User: The target is an EthD domain-containing protein.

Target sequence: MSGAQILVLYPRKDGATFNKDYYLATHMPLVKKHWEKHGLSSYKVSELNADGPYTFVVVMQFESYEGFGAAGADPGTKEIMDDVANFSSEAPVLLHGGVIGSG

Starting binder: SARAEKWGALVPDLLALIMEIFAAKSISLKGKEKIKKQLEDVEKELMEYAPEKYKPAFKKAFKDAMEALAKKHELYLKRKAAGEINQ

The two are predicted to dock like this:
């Protein structure tokens, strides 16, 4: 059964900052703490090519869109959202899609 | 199911708006009106399609987001009065 992928992209702008050590050591463990029970099965964080419009991306795999819906309803989600200011000067862009294939 | 996919797909829209509010240092009146409209639109759709068991949590999230939005606008007014911004 297909899952959902959630992509969180952080914009590249002059003067923008992103604390990747905090993101990896603190923010993503906080995300896992609250969302693993809702079907967050894996995540991968990439530093993106310097000539593109984004600096970093996390790709989160959820077992289902319903699982991500439940994650949004989790009381810990407020803590996750509040934490963005601790590592990023820029609001991220969220993309999402249903998984239509895998290898 | 189509219903589960529809309401679950609205949640990224809600979270993006929340992150936009919290990432901003302050929010102008025009920005507040735009984000408020977007939150209201998402709330309407989410309350229509979300399972009843999740509706209280989403209602709280929308209330909290509206309160945070108002606070960011109050910060804008304080910064403008202090001469830190022109708009």
């Amino acid at each position: 059964m297909s899952g959902a992928q959630i992509l969180v992209l952080y914009p590249r702008k002059d003067g923008a900052t992103f604390n990747k050590d905090y993101y990896l050591a603190t923010h993503m463990p906080l995300v896992k703490k609250h969302w693993e029970k809702h079907g967050l099965s894996s995540y991968k964080v990439s530093e993106l090519n310097a000539d593109g419009p984004y600096t970093f991306v996390v790709v989160m795999q959820f077992e289902s869109y319903e699982g991500f819906g439940a994650a949004g309803a989790d009381p810990g989600t407020k803590e996750i959202m509040d934490d963005v200011a601790n590592f990023s000067s820029e609001a991220p862009v969220l993309l999402h899609g249903g998984v239509i294939g895998s290898g | 199911s189509a219903r589960a996919e529809k309401w679950g797909a609205l949640v990224p829209d809600l979270l993006a708006l929340i992150m936009e509010i919290f990432a901003a240092k302050s929010i102008s009146l025009k920005g507040k009106e735009k984000i408020k409209k977007q939150l209201e639109d998402v709330e309407k759709e989410l309350m229509e399609y979300a399972p009843e068991k999740y509706k209280p949590a989403f209602k709280k999230a929308f209330k909290d987001a509206m309160e945070a939005l108002a606070k960011k606008h109050e910060l804008y007014l304080k910064r403008k009065a202090a001469g830190e911004i022109n708009q």

Model: All structures and outcomes here are computed predictions, and none is confirmed by experiment.

User: What does L15→R do in the binder's first helix?

Model: This variant is expected to be a far weaker binder, so the starting design remains the reference. L15 lies against the target's W35, F68 and M81, whereas with arginine the model finds no reliable binding arrangement. Burying a charge among these nonpolar side chains is probably too costly.

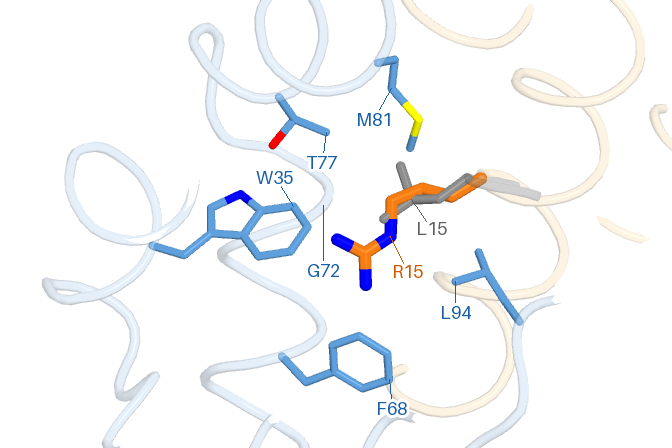
L15→R near target W35, F68 and M81, with the old side chain gray, the new one orange and target residues blue. Dashes in these pictures mark polar contacts in a single prediction; the discussion ignores those that don't recur across predictions.

User: What about P12→V, in the same helix?

Model: A far stronger binder is expected, and it becomes the reference. Valine keeps proline's contacts with target F68 and H96 and adds L94. Elsewhere, binder D64 meets target K78, while binder A9 and F22 lose target Y65 and M81, respectively. Valine may both fit this patch better and restore a helical backbone hydrogen bond that proline cannot donate.

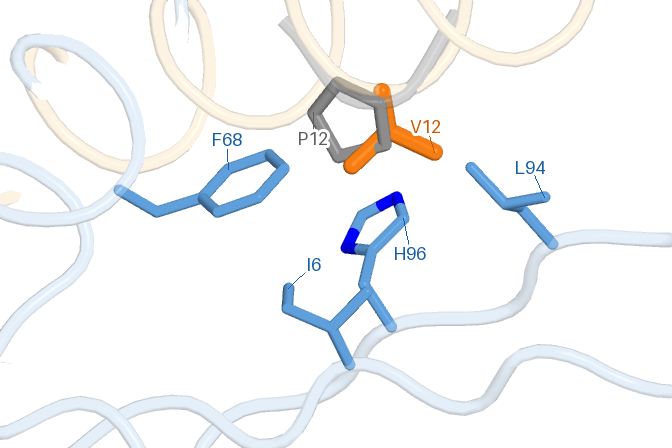
P12→V beside target F68, L94 and H96.

User: And G8→P/V12→A?

Model: By the model, binding is about as likely as before, and the reference stays. Glycine only grazes the target, while proline rests on its Y65 and G69. Alanine keeps target F68 but gives up L94 and H96. Gains and losses may cancel, though neither mutation is tested alone.

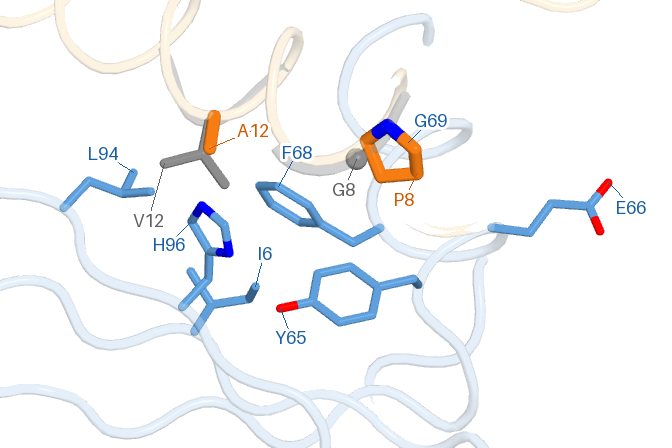
G8→P/V12→A with target Y65, F68, G69, L94 and H96.

User: How does F22→A fare, farther along the first helix?

Model: It is expected to be a stronger binder and is carried forward. Phenylalanine presses against target D82, whereas alanine just brushes M81, D82, V84 and A85. A rigid aromatic ring may sit poorly beside that acidic side chain, which prefers water.

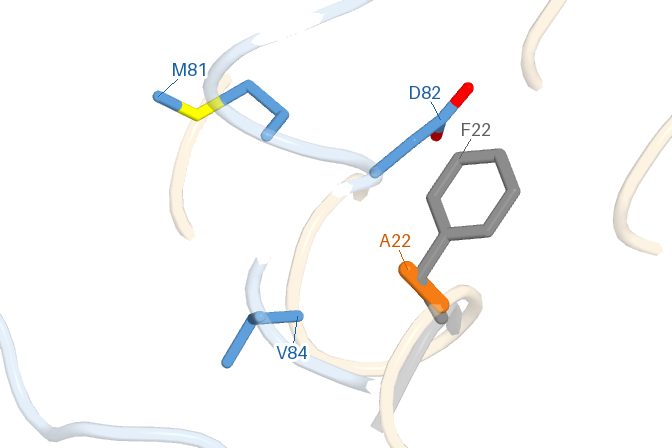
F22→A near target M81, D82 and V84.

User: What happens with E5→V, early in that helix?

Model: Predicted binding is essentially unchanged, so E5 stays. Both side chains lean on target Y65, suggesting that this contact does not need a charge.

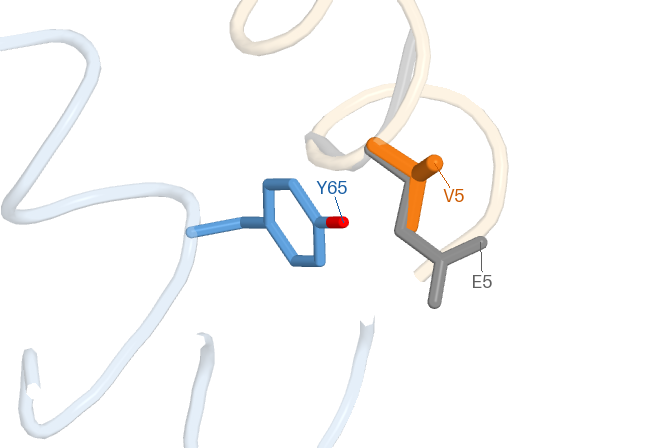
E5→V beside target Y65.

User: What about V12→M?

Model: The model makes this variant less likely to bind, and valine is retained. Methionine reaches target I6 as well as F68, L94 and H96, so lost contacts do not explain the result. The longer, flexible chain may crowd the site or cost more to hold still.

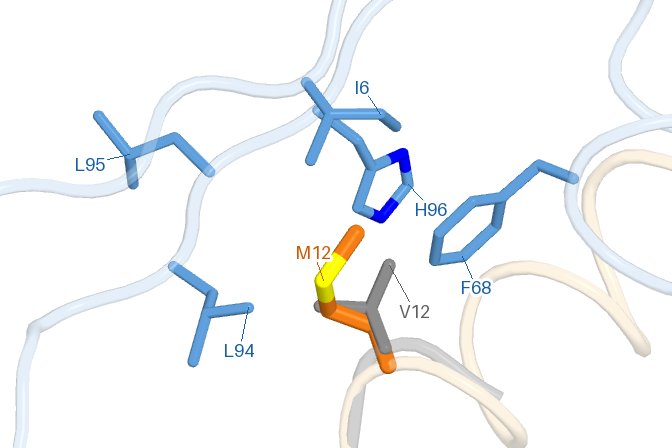
V12→M among target I6, F68, L94 and H96.

User: And A22→M?

Model: It is expected to bind about as well as the reference, which keeps alanine. Like alanine, methionine only skims target M81, D82 and A85. A longer side chain seems acceptable here if it can bend away.

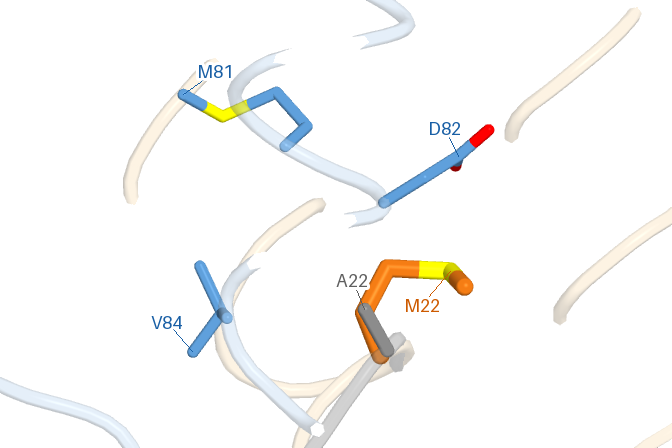
A22→M near target M81, D82 and V84.

User: What does A9→S do in the first helix?

Model: The modelled likelihood of binding holds steady, and A9 stays. Serine turns a glancing contact with target H96 into a hydrogen bond. That bond may merely replace one each partner would make with water.

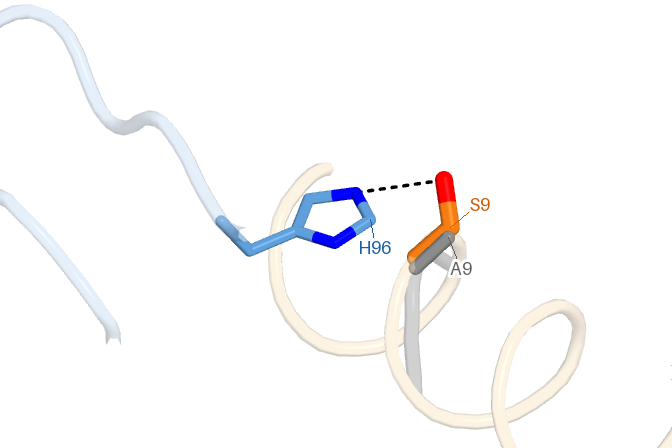
A9→S beside target H96.

User: How about A23→G, late in that helix?

Model: This is expected to be a much weaker binder, and it is set aside. Alanine's methyl group rests on target A91, while glycine makes no lasting contact. Losing that small nonpolar contact and loosening the helix could both contribute.

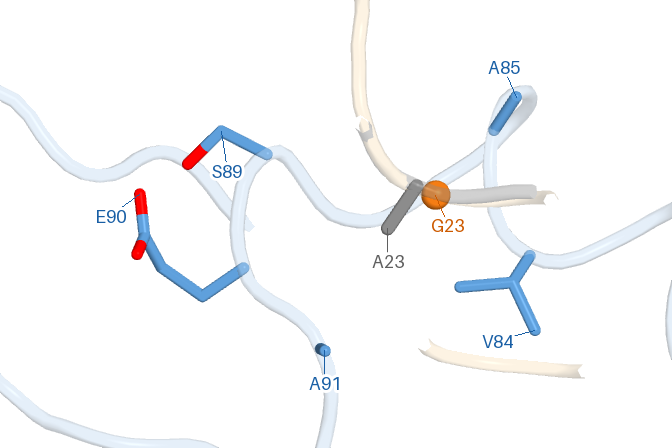
A23→G near target V84, E90 and A91.

User: And E20→Q, one turn earlier?

Model: Binding is neither more nor less likely by the model, so E20 remains. Glutamine settles against target A91, which glutamate hardly reaches, but the closer contact and lost charge bring no apparent net benefit.

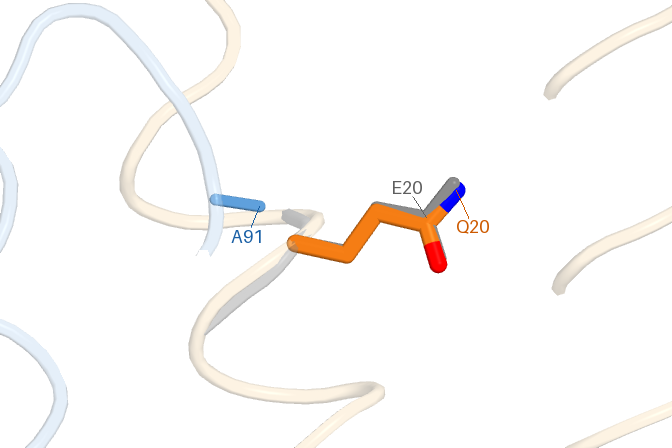
E20→Q beside target A91.

User: What about E5→I?

Model: Expected binding strength stays about level, leaving the reference as it is. Isoleucine touches target Y65 just as glutamate and valine do, so extra nonpolar bulk seems to add little.

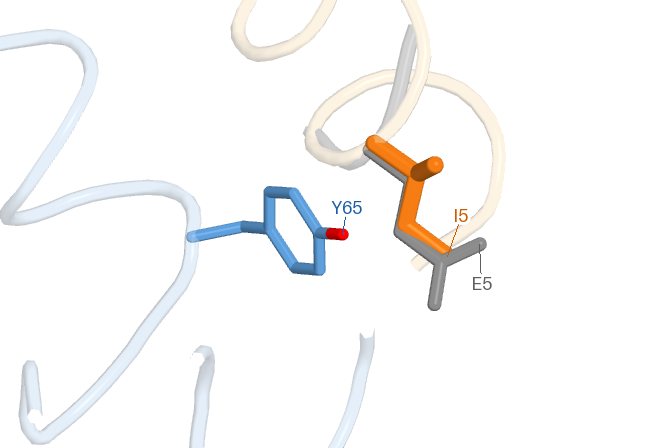
E5→I beside target Y65.

User: What comes of I18→M/A23→V, both in the first helix?

Model: The pair is expected to make a stronger binder and becomes the reference. Methionine keeps isoleucine's contact with target M81 and extends to K78, whose side chain has a long nonpolar stem. Valine adds target V84 and E90 to alanine's contact with A91. Binder W7 also gains target E66 and A70. Broader packing plausibly helps, but the credit cannot be divided between the mutations.

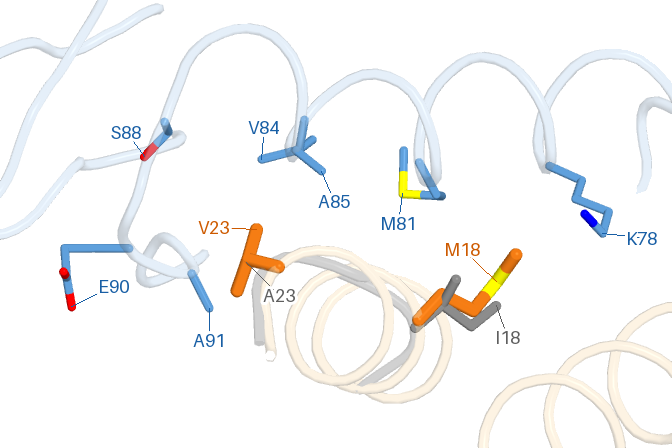
I18→M/A23→V with target K78, M81, V84, E90 and A91.

User: And A22→F/F58→W, spanning the first and third helices?

Model: By the model, this variant is far less likely to bind, and neither mutation is kept. Phenylalanine bears on target K78, M81 and D82, where alanine makes only light contact. Tryptophan at 58 meets the same target G72 and A73 as before, and binder W7 loses target A70. Either ring could crowd the interface, and their effects are not separated.

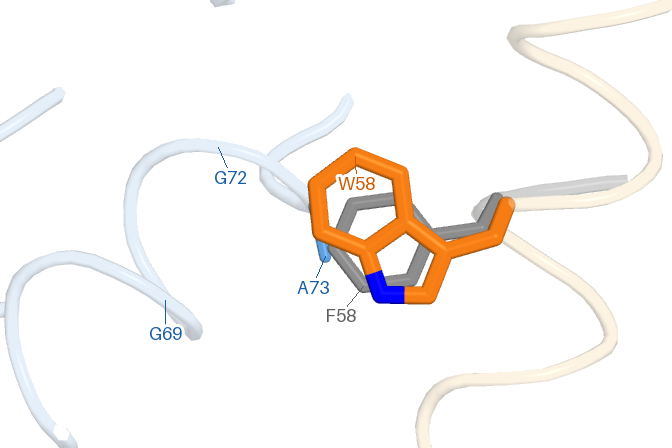
F58→W near target G69, G72 and A73.

User: What about S1→D/A4→W, at the binder's N-terminus?

Model: No real change in binding is predicted, and the reference stands. Aspartate loses serine's faint contact with target E66, while tryptophan lies against E66 as alanine does. This end of the binder appears permissive.

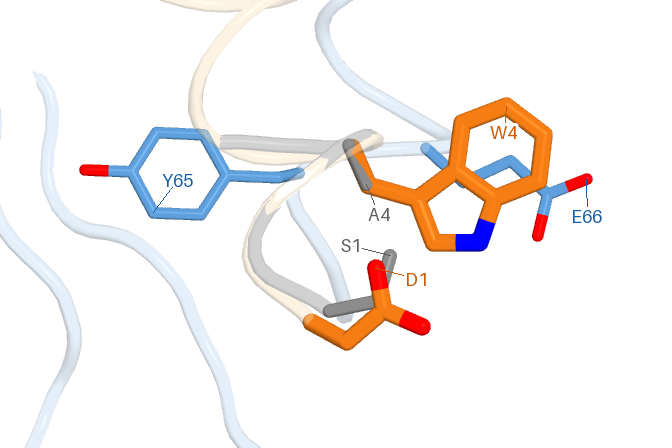
S1→D/A4→W near target Y65 and E66.

User: How does E5→R/M19→A fare in the first helix?

Model: It is about as likely to bind, by the model, and is not adopted. Arginine maintains the contact with target Y65. Methionine spans target M81, V84, P92 and L94, but alanine reaches only P92. Binder L15 gains target L94 and binder A22 gains target D82, which might compensate, though the contacts do not clearly explain this tolerance.

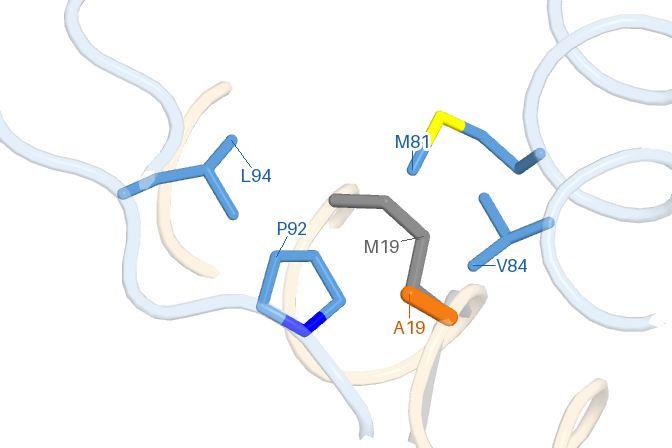
M19→A among target M81, V84, P92 and L94.

User: And V11→M/A22→F, in the same helix?

Model: A weaker binder is expected, so the reference holds. Methionine adds target G69 and G72 to valine's contact with F68, and phenylalanine again meets K78, M81 and D82. Meanwhile, binder W7 loses target E66 and A70, and binder L15 loses target W35. The result for F22→A makes the ring a suspect, but methionine may contribute too.

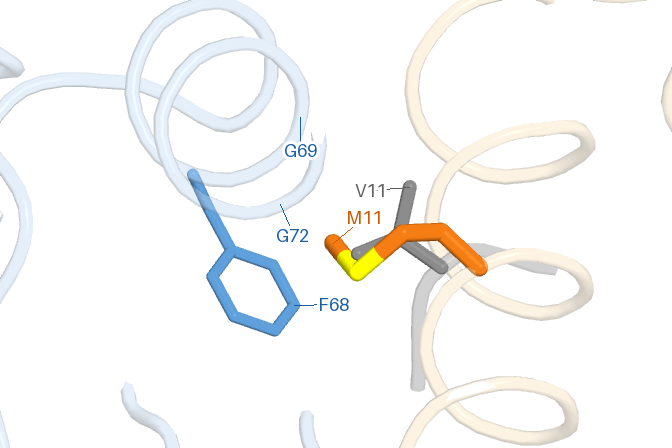
V11→M beside target F68, G69 and G72.

User: What does W7→N/D64→Q do, in the first and third helices?

Model: Expected binding is much the same, and neither mutation is carried forward. Tryptophan covers target E66, G69 and A70, whereas asparagine scarcely reaches G69. Glutamine stays against target K78 without aspartate's negative charge. In this pairing, neither the large ring nor the charge seems essential.

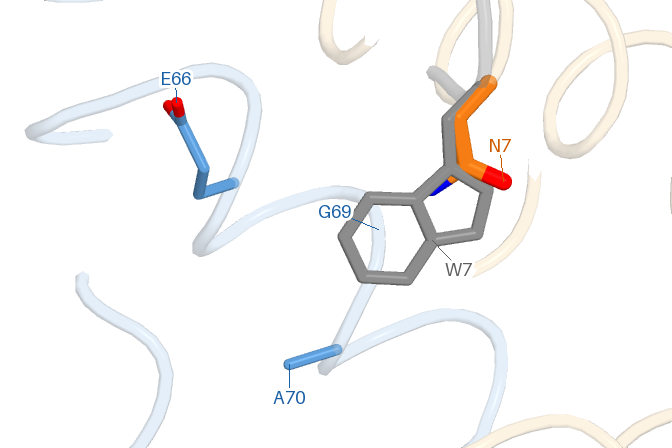
W7→N near target E66, G69 and A70.

User: What about E5→V/V12→T?

Model: The model finds it about equally likely to bind, and the reference is unchanged. Position 5 still touches target Y65, and threonine preserves valine's contacts with target F68, L94 and H96. Their similar branched shapes may let the site accept a hydroxyl group.

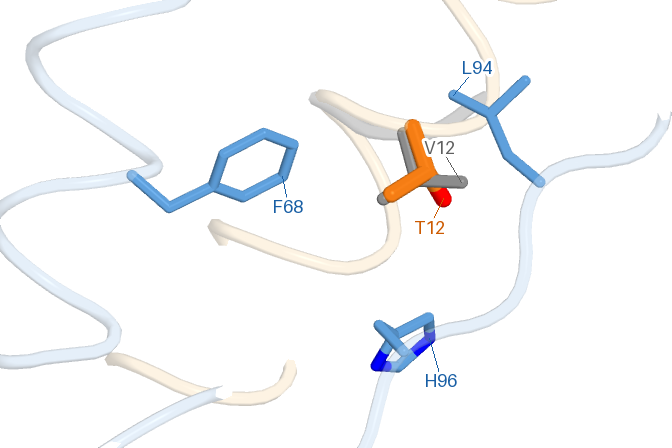
V12→T beside target F68, L94 and H96.

User: Which design comes out best overall?

Model: The one carrying P12→V/I18→M/F22→A/A23→V. It is expected to be a far stronger binder than the start, and its interface is predicted with confidence.

Final binder: SARAEKWGALVVDLLALMMEIAVAKSISLKGKEKIKKQLEDVEKELMEYAPEKYKPAFKKAFKDAMEALAKKHELYLKRKAAGEINQ

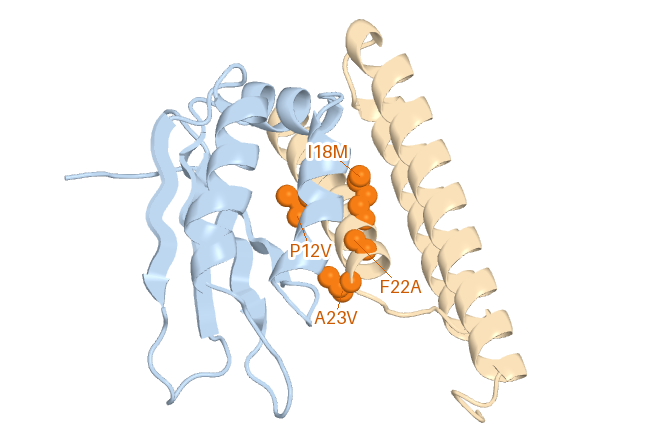
The final complex, with the target pale blue, the binder pale orange and side chains that differ from the start as orange spheres.

User: What does this target want from a binder?

Model: The predictions favor a first helix with a nonpolar face against target W35, F68, M81 and L94. On the binder, that means leucine at 15 and a compact side chain such as valine at 12. Farther along, they favor M18 and V23 together, reaching target K78, M81, V84, E90 and A91, with small alanine or flexible methionine at 22. The binder's third helix adds Y54, A57 and F58 against the target's small A70, G72 and A73.

Binder position 5 accepts varied side chains, and 9 and 20 tolerate modest changes. Positions 4, 7, 19 and 64 contact the target but tolerate the replacements tried in pairs. The predictions disfavor arginine at 15, proline or methionine at 12, phenylalanine at 22 and glycine at 23. Methionine at 11 and tryptophan at 58 remain uncertain, since each appears only alongside phenylalanine at 22.